Interviewer: A tryptophan in a loop marks this site on the immunity protein Imm1 from Pseudonocardiaceae.

The target sequence is: MATLKAIFDRETGARPVLIHTLVELDAFVERVRTLAVAQECPAVAEISHADNPWGHAILEVGIGKERGFVRENSTPMRATGTTTEVADPIVYDDQGTGVDIPAGQEVPLDVVRRVLAAFLAHDARIPEDSPDLHVLS

The starting minibinder, 93 residues long, is: MSEEERKARIRALAREAKEKFRQIHVVFSQVSKVGGFGAEAEELFEIYVRLAYEHIVEVFAGGTIEFFEEHLEKLEELHARVEALLEKARRAQ

Modelled complex:
Amino acid sequence: MATLKAIFDRETGARPVLIHTLVELDAFVERVRTLAVAQECPAVAEISHADNPWGHAILEVGIGKERGFVRENSTPMRATGTTTEVADPIVYDDQGTGVDIPAGQEVPLDVVRRVLAAFLAHDARIPEDSPDLHVLS
Amino acid sequence: MSEEERKARIRALAREAKEKFRQIHVVFSQVSKVGGFGAEAEELFEIYVRLAYEHIVEVFAGGTIEFFEEHLEKLEELHARVEALLEKARRAQ
């Protein structure tokens, strides 16, 4: 049974990738990472519940060669990393549009994979006590 | 306007639209938390998905200022509609 859908480019915008298992999730992350390496710019994917996206968190997920981020679009909004870093923002390719991401939100890609695994395991929700996410405001 | 200025303007408008999409997502999350699901929420989210796809298509086609200016107007309208839905849902609690 499909549990997640993911969009990161024109093709997947028209036909979202369906992700049912951790193996499929890992393959999706690697697919976006390969794009990021080839274009020399990290990319953003949107990942949500396949059947009821607004009833669960909607994630903006940054995937680069070695680093990325997760932002949980909810109330309160949560993100990876820290909230106090003073550094230049990092440009990500968000489905063809360059966007600035606060440097403090970036984490090692392994952390991104762990957060996504939790999202899949908890039926498109990230536990409130997740050590990887912090409330933004 | 030079071609360089035109491209820079398009990129700026596209970035503004991405920020608006993010803001609208947050409002949908708020609607979800107060139990505001239903036919109206689904209808508004279908508009959101359509606008998101049109954004992607237009960016990869090179884009026009006219498209993105109209696109932003549609996003402003959607934002207002989802905010209204949120207020309605809160009053129904």

What kind of evidence do we have?

Designer: Every complex here is a computed model, and every binding outcome is predicted from such models rather than measured.

Interviewer: Binder Val59, on helix 2, rests against target Gly96. Does p.Val59Ala make it bind better?

Designer: Yes, predicted binding goes up sharply, and this becomes the best design so far. Ala59 still touches Gly96, and binder Lys18 gains a hydrogen bond to target Gln95. A smaller side chain probably lets the helix settle against this loop.

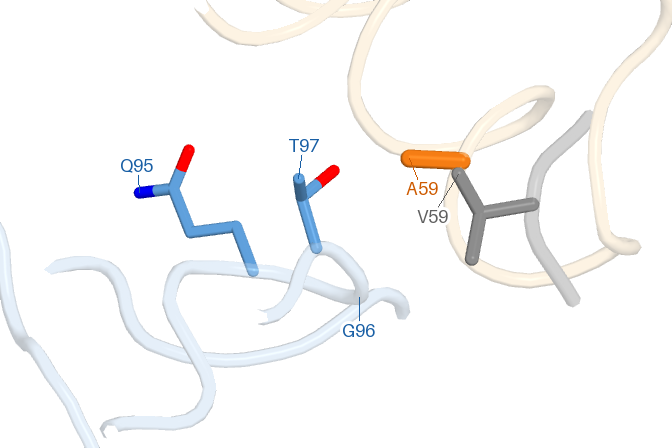
p.Val59Ala beside target Gln95, Gly96 and Thr97, with the old side chain gray, the new one orange and target residues blue. Each close-up shows one of several predicted models, with close polar atoms joined by dashes; only those that persist from model to model count as bonds in the text.

Interviewer: Binder Ala59 now lies on target Gly96. Suppose I say p.Ala59Thr would impair recognition. True?

Designer: True, predicted recognition is badly impaired, so alanine stays. Threonine hydrogen-bonds to the backbone of target Gln95, but it branches like valine and probably crowds the loop.

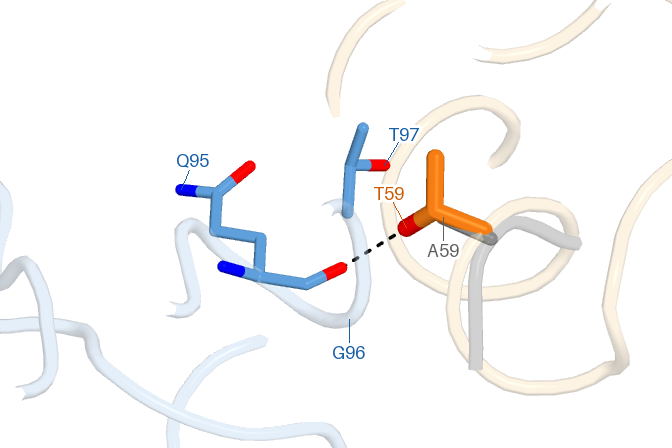
p.Ala59Thr beside target Gln95, Gly96 and Thr97.

Interviewer: Binder Ser29, on helix 1, grazes target Trp54, while Phe45, on helix 2, contacts target Pro53 and Trp54. Is p.Ser29Gly with p.Phe45Leu likely to strengthen binding?

Designer: No, the pair is predicted to be neutral and isn't kept. Gly29 still grazes Trp54, and Leu45 keeps Trp54 but loses Pro53. Binder Tyr48 now meets the tryptophan, which may compensate.

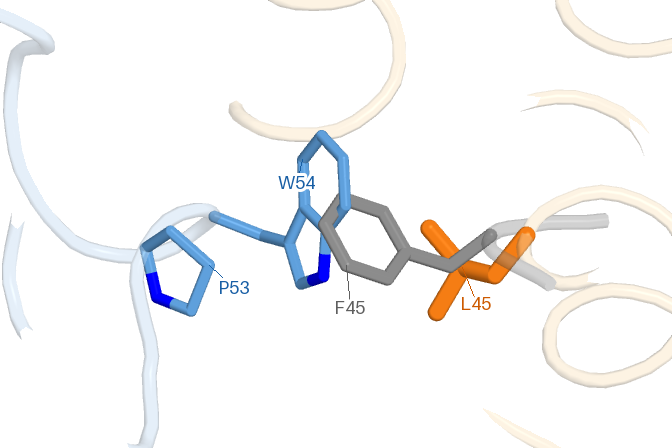
p.Phe45Leu beside target Pro53 and Trp54.

Interviewer: Back to binder Ala59, against target Gly96. Up, down or flat after p.Ala59His?

Designer: Far down in the prediction, so Ala59 remains. The model can't place this design reliably, leaving no contacts to interpret, though a bulky ring would plausibly suit a tight spot poorly.

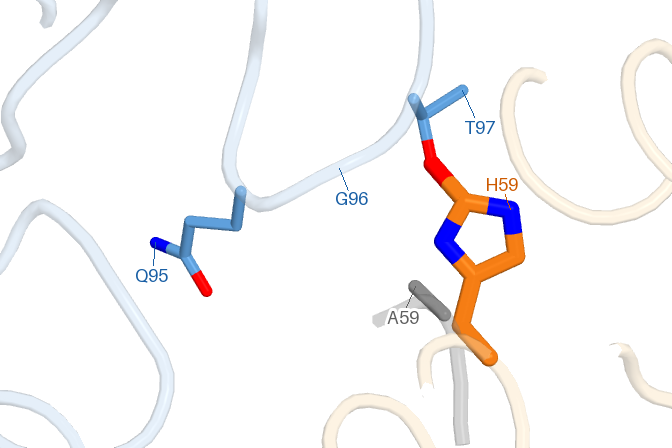
p.Ala59His with target Gln95, Gly96 and Thr97.

Interviewer: Binder Ser29 hardly reaches target Trp54, and Ile56, on helix 2, leans on target Gln95. What is the impact of p.Ser29Leu with p.Ile56Gln?

Designer: Predicted binding strength decreases, and the pair is dropped. Leu29 reaches target Gly55, His56 and Ala57. Binder Gln56 hydrogen-bonds to target Gln95, while binder Lys18 loses its bond to that residue. The exchange may be unfavorable, but this design can't separate the substitutions.

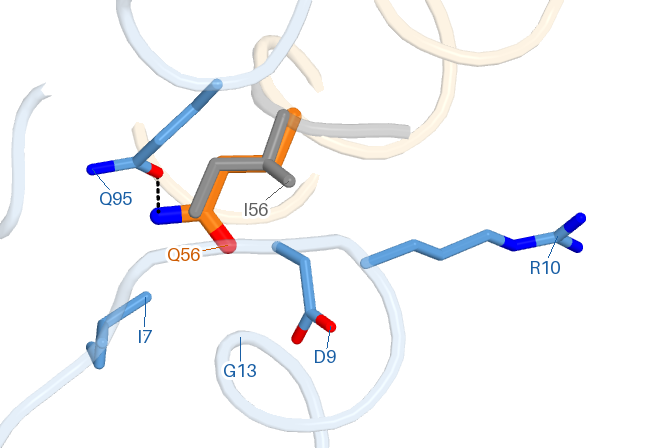
p.Ile56Gln among target Asp9, Arg10 and Gln95.

Interviewer: Binder Arg22, on helix 1, hydrogen-bonds to target Asn73 and touches Met77. How would p.Arg22Tyr change the interaction?

Designer: The prediction shows little change, so arginine stays. Tyrosine hydrogen-bonds to target Glu46 and Glu60 and contacts Ile58 and Asn73. Binder Arg15 replaces Lys18 in a salt bridge to target Asp94, so gains and losses may cancel.

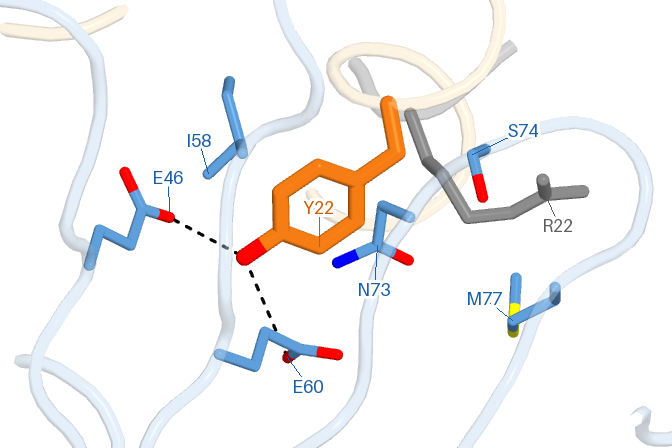
p.Arg22Tyr among target Glu46, Ile58, Glu60 and Asn73.

Interviewer: Binder Phe28, on helix 1, lies against target Trp54. Does p.Phe28Leu improve binding?

Designer: No, it is predicted to bind worse, and Phe28 is retained. Leucine still touches Trp54, and binder Ser32 joins in, but a flat aromatic ring probably fits the tryptophan better.

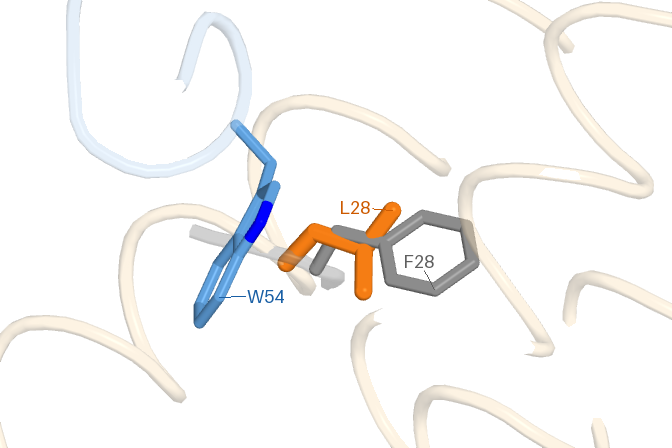
p.Phe28Leu beside target Trp54.

Interviewer: On binder helix 2, Gly38 has no lasting target contact, and Phe60 touches target Asp9, Arg10, Gln95 and Gly96. Suppose I say p.Gly38Glu with p.Phe60Glu would impair recognition. True?

Designer: Not true; predicted recognition improves, and both join Ala59 in the best design so far. Glu38 lies against target Trp54. Binder Glu60 forms a salt bridge with target Arg10 and a hydrogen bond to its backbone. Either substitution could supply the gain.

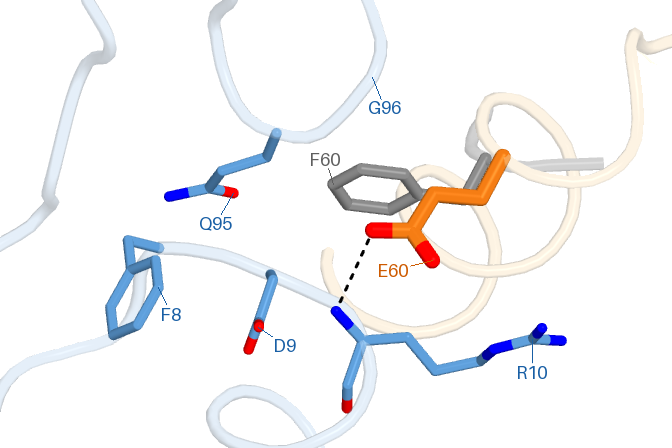
p.Phe60Glu among target Asp9, Arg10, Gln95 and Gly96.

Interviewer: On binder helix 1, Ala14 touches target Thr97, and Val26 touches target Asn73 and Met77. Is p.Ala14Gln with p.Val26Phe likely to strengthen binding?

Designer: No, the pair is expected to weaken it greatly and is set aside. Gln14 keeps Thr97, while Phe26 meets target Ser74, Thr75 and Met77. Binder Ser29 loses a hydrogen bond to Ser74. Added bulk at either position may displace the helix.

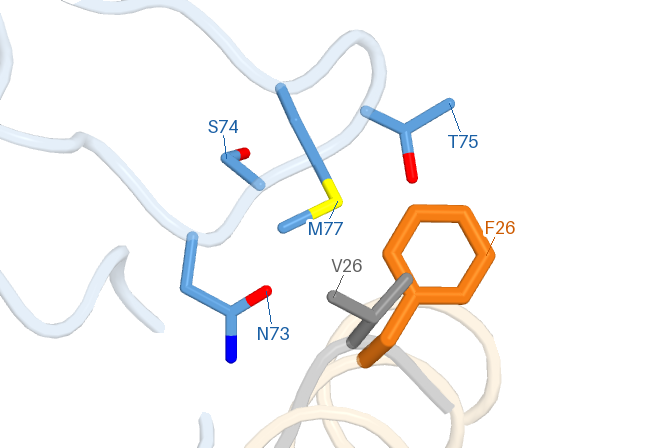
p.Val26Phe beside target Asn73, Ser74, Thr75 and Met77.

Interviewer: Binder Glu38 rests on target Trp54. Up, down or flat after p.Glu38Leu?

Designer: Flat, as computed, so glutamate stays. Leucine also reaches Trp54, suggesting that contact matters more than charge here. Binder Glu60 loses its salt bridge to target Arg10 without an evident net cost.

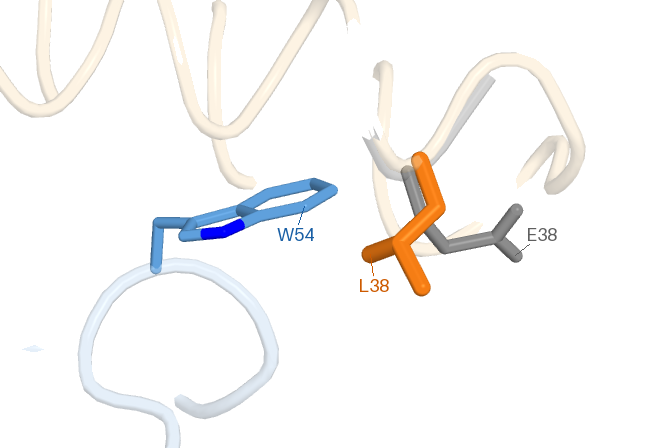
p.Glu38Leu beside target Trp54.

Interviewer: On binder helix 2, Phe45 contacts target Pro53, Trp54 and Ile58, and Val57 contacts target Arg10. What impact does p.Phe45Ile with p.Val57Tyr have?

Designer: Modelled binding strength decreases steeply, and neither is kept. Ile45 retains only Trp54, while Tyr57 stays on Arg10. Lost packing at 45, extra bulk at 57, or both could be responsible.

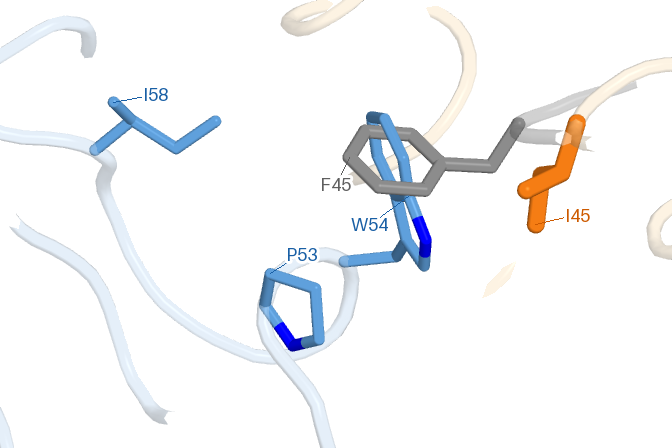
p.Phe45Ile beside target Pro53, Trp54 and Ile58.

Interviewer: Binder Arg22 touches target Asn73 and Met77, near the similarly charged Arg71. Binder Glu60 pairs with target Arg10. How would p.Arg22Trp with p.Glu60Trp change the interaction?

Designer: It would weaken it greatly, by prediction, so both are dropped. Trp22 contacts target Glu60, Arg71, Asn73 and Met77. Binder Trp60 touches Arg10 without the salt bridge or backbone hydrogen bond. That loss may matter, though the two effects can't be separated.

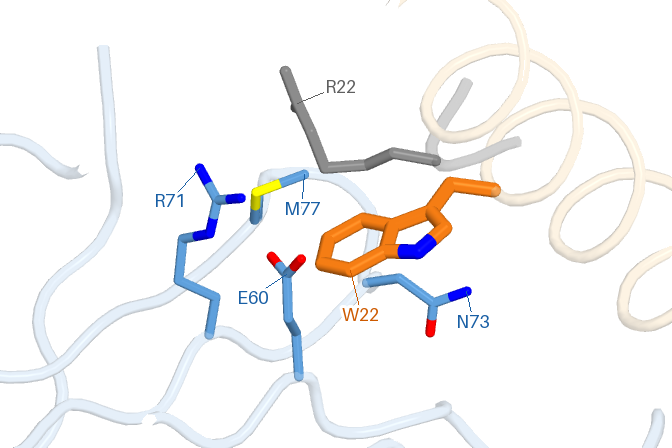
p.Arg22Trp among target Glu60, Arg71, Asn73 and Met77.

Interviewer: Take binder Glu60 alone, with its packing, hydrogen bond and salt bridge to target Arg10. Does p.Glu60Ala make binding better?

Designer: No, predicted binding is far worse, and glutamate stays. Alanine scarcely reaches Arg10. Since losing the salt bridge is tolerated in the Leu38 design, the backbone hydrogen bond and packing probably matter considerably.

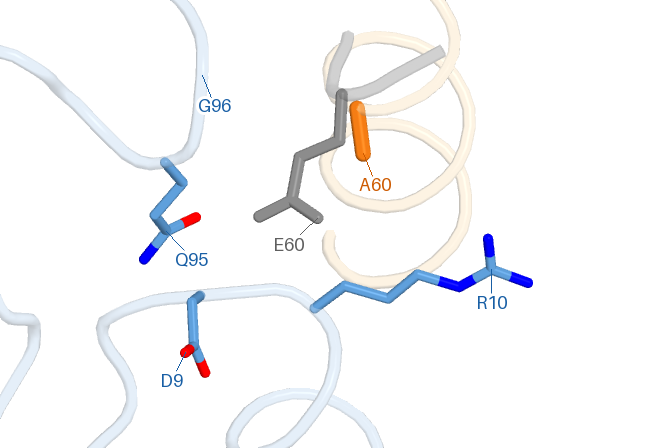
p.Glu60Ala among target Asp9, Arg10, Gln95 and Gly96.

Interviewer: Binder Lys33, on helix 1, hydrogen-bonds to target Ser74 and the Thr75 backbone. Binder Val57 touches target Arg10. Suppose I say p.Lys33Gln with p.Val57Asn would impair recognition. True?

Designer: True, predicted recognition suffers heavily, and neither carries forward. Gln33 only brushes its partners. Asn57 hydrogen-bonds to Arg10, while binder Glu60 loses its salt bridge there. Either a looser hold on the Ser74 loop or replacing nonpolar valine could explain it.

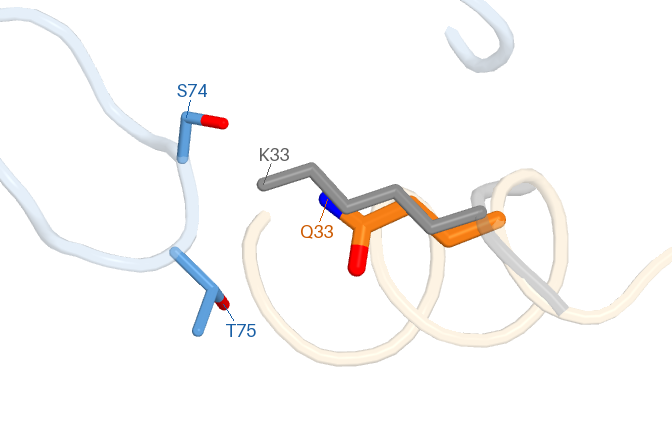
p.Lys33Gln beside target Ser74 and Thr75.

Interviewer: Binder Glu38 still contacts target Trp54. Up, down or flat after p.Glu38Asp?

Designer: Down in the prediction, so Glu38 remains. Aspartate has the same charge but is one carbon shorter and makes no stable target contact. With leucine tolerated, reach seems to be what this position needs.

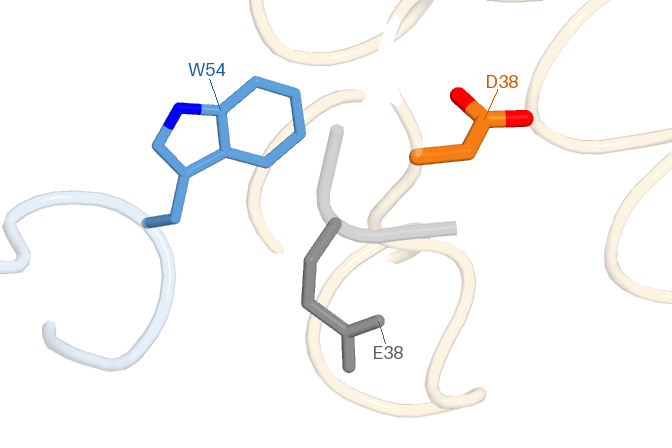
p.Glu38Asp beside target Trp54.

Interviewer: In the best design so far, binder Ser29 hydrogen-bonds to target Ser74. What is the impact of p.Ser29Leu alone?

Designer: Predicted binding strength increases, making this the best design so far. Leucine trades that bond for packing against target Gly55, His56 and Ala57, probably filling space beside the tryptophan. This points to p.Ile56Gln as the liability in the earlier pair, although the surrounding design differs.

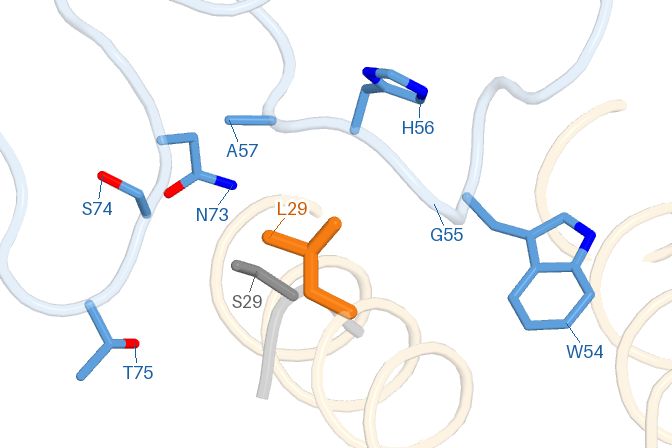
p.Ser29Leu among target Trp54, Gly55, His56, Ala57 and Ser74.

Interviewer: Binder Lys18, on helix 1, has a salt bridge to target Asp94 and a hydrogen bond to Gln95. How would p.Lys18Gln change the interaction?

Designer: It isn't expected to change it much, and lysine stays. Glutamine hydrogen-bonds to the Asp94 backbone, which may make up for the lost charge pair.

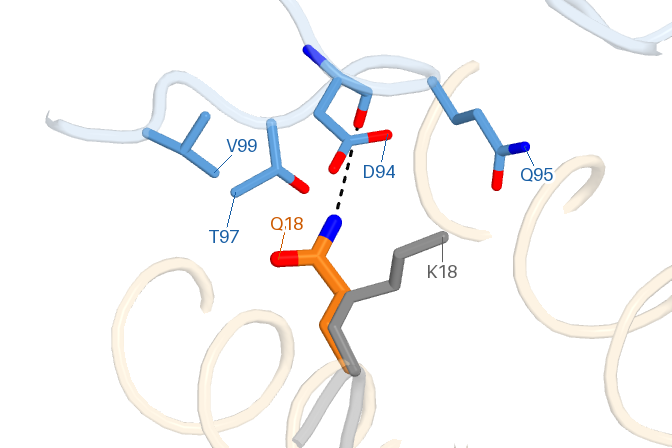
p.Lys18Gln among target Asp94, Gln95, Thr97 and Val99.

Interviewer: Binder Phe45 spans target Pro53 and Trp54. Does p.Phe45Leu alone make binding better?

Designer: No, it is predicted to bind worse, so phenylalanine stays. Leucine keeps Trp54 but loses Pro53, suggesting that the broader ring helps. The same substitution is neutral alongside p.Ser29Gly in an earlier design, so its cost seems to depend on context.

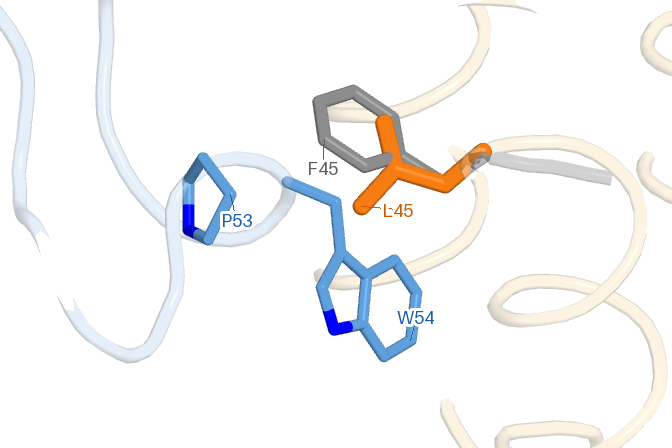
p.Phe45Leu beside target Pro53 and Trp54.

Interviewer: Which design ranks best overall?

Designer: The one carrying p.Ser29Leu, p.Gly38Glu, p.Val59Ala and p.Phe60Glu. It is predicted to bind far better than the start, with a confidently modelled interface.

Its sequence is: MSEEERKARIRALAREAKEKFRQIHVVFLQVSKVGGFEAEAEELFEIYVRLAYEHIVEAEAGGTIEFFEEHLEKLEELHARVEALLEKARRAQ

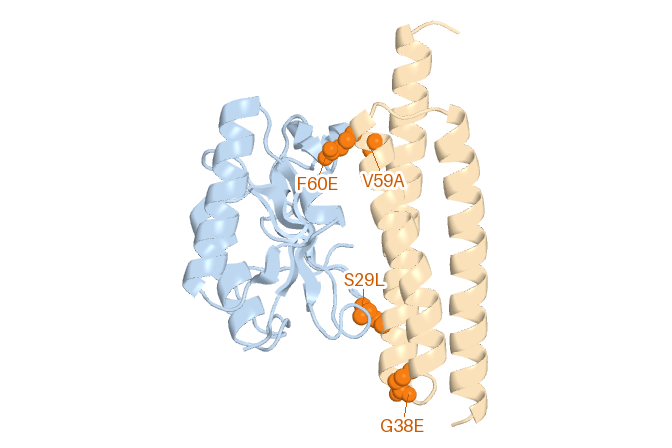
The final complex, with the target pale blue, the binder pale orange and side chains differing from the start as orange spheres.

Interviewer: What does this target want from a binder?

Designer: The predictions favor surrounding the target's Trp54 loop with aromatic rings at binder positions 28 and 45, leucine at 29, and a side chain at 38 with enough reach, such as glutamate or leucine. At target Arg10 they favor binder Glu60. Nearby, binder Ile56 and Val57 seem worth keeping, though that evidence comes from paired substitutions. Against target Gly96, they favor a small alanine at binder position 59.

Binder positions 18 and 22 tolerate glutamine and tyrosine respectively, both of which still hydrogen-bond. The predictions argue against branching or bulk at 59, shortening 38 or 60, and removing the rings at 28 or 45. As binder Thr59 suggests, a new hydrogen bond may not repay a poorer fit.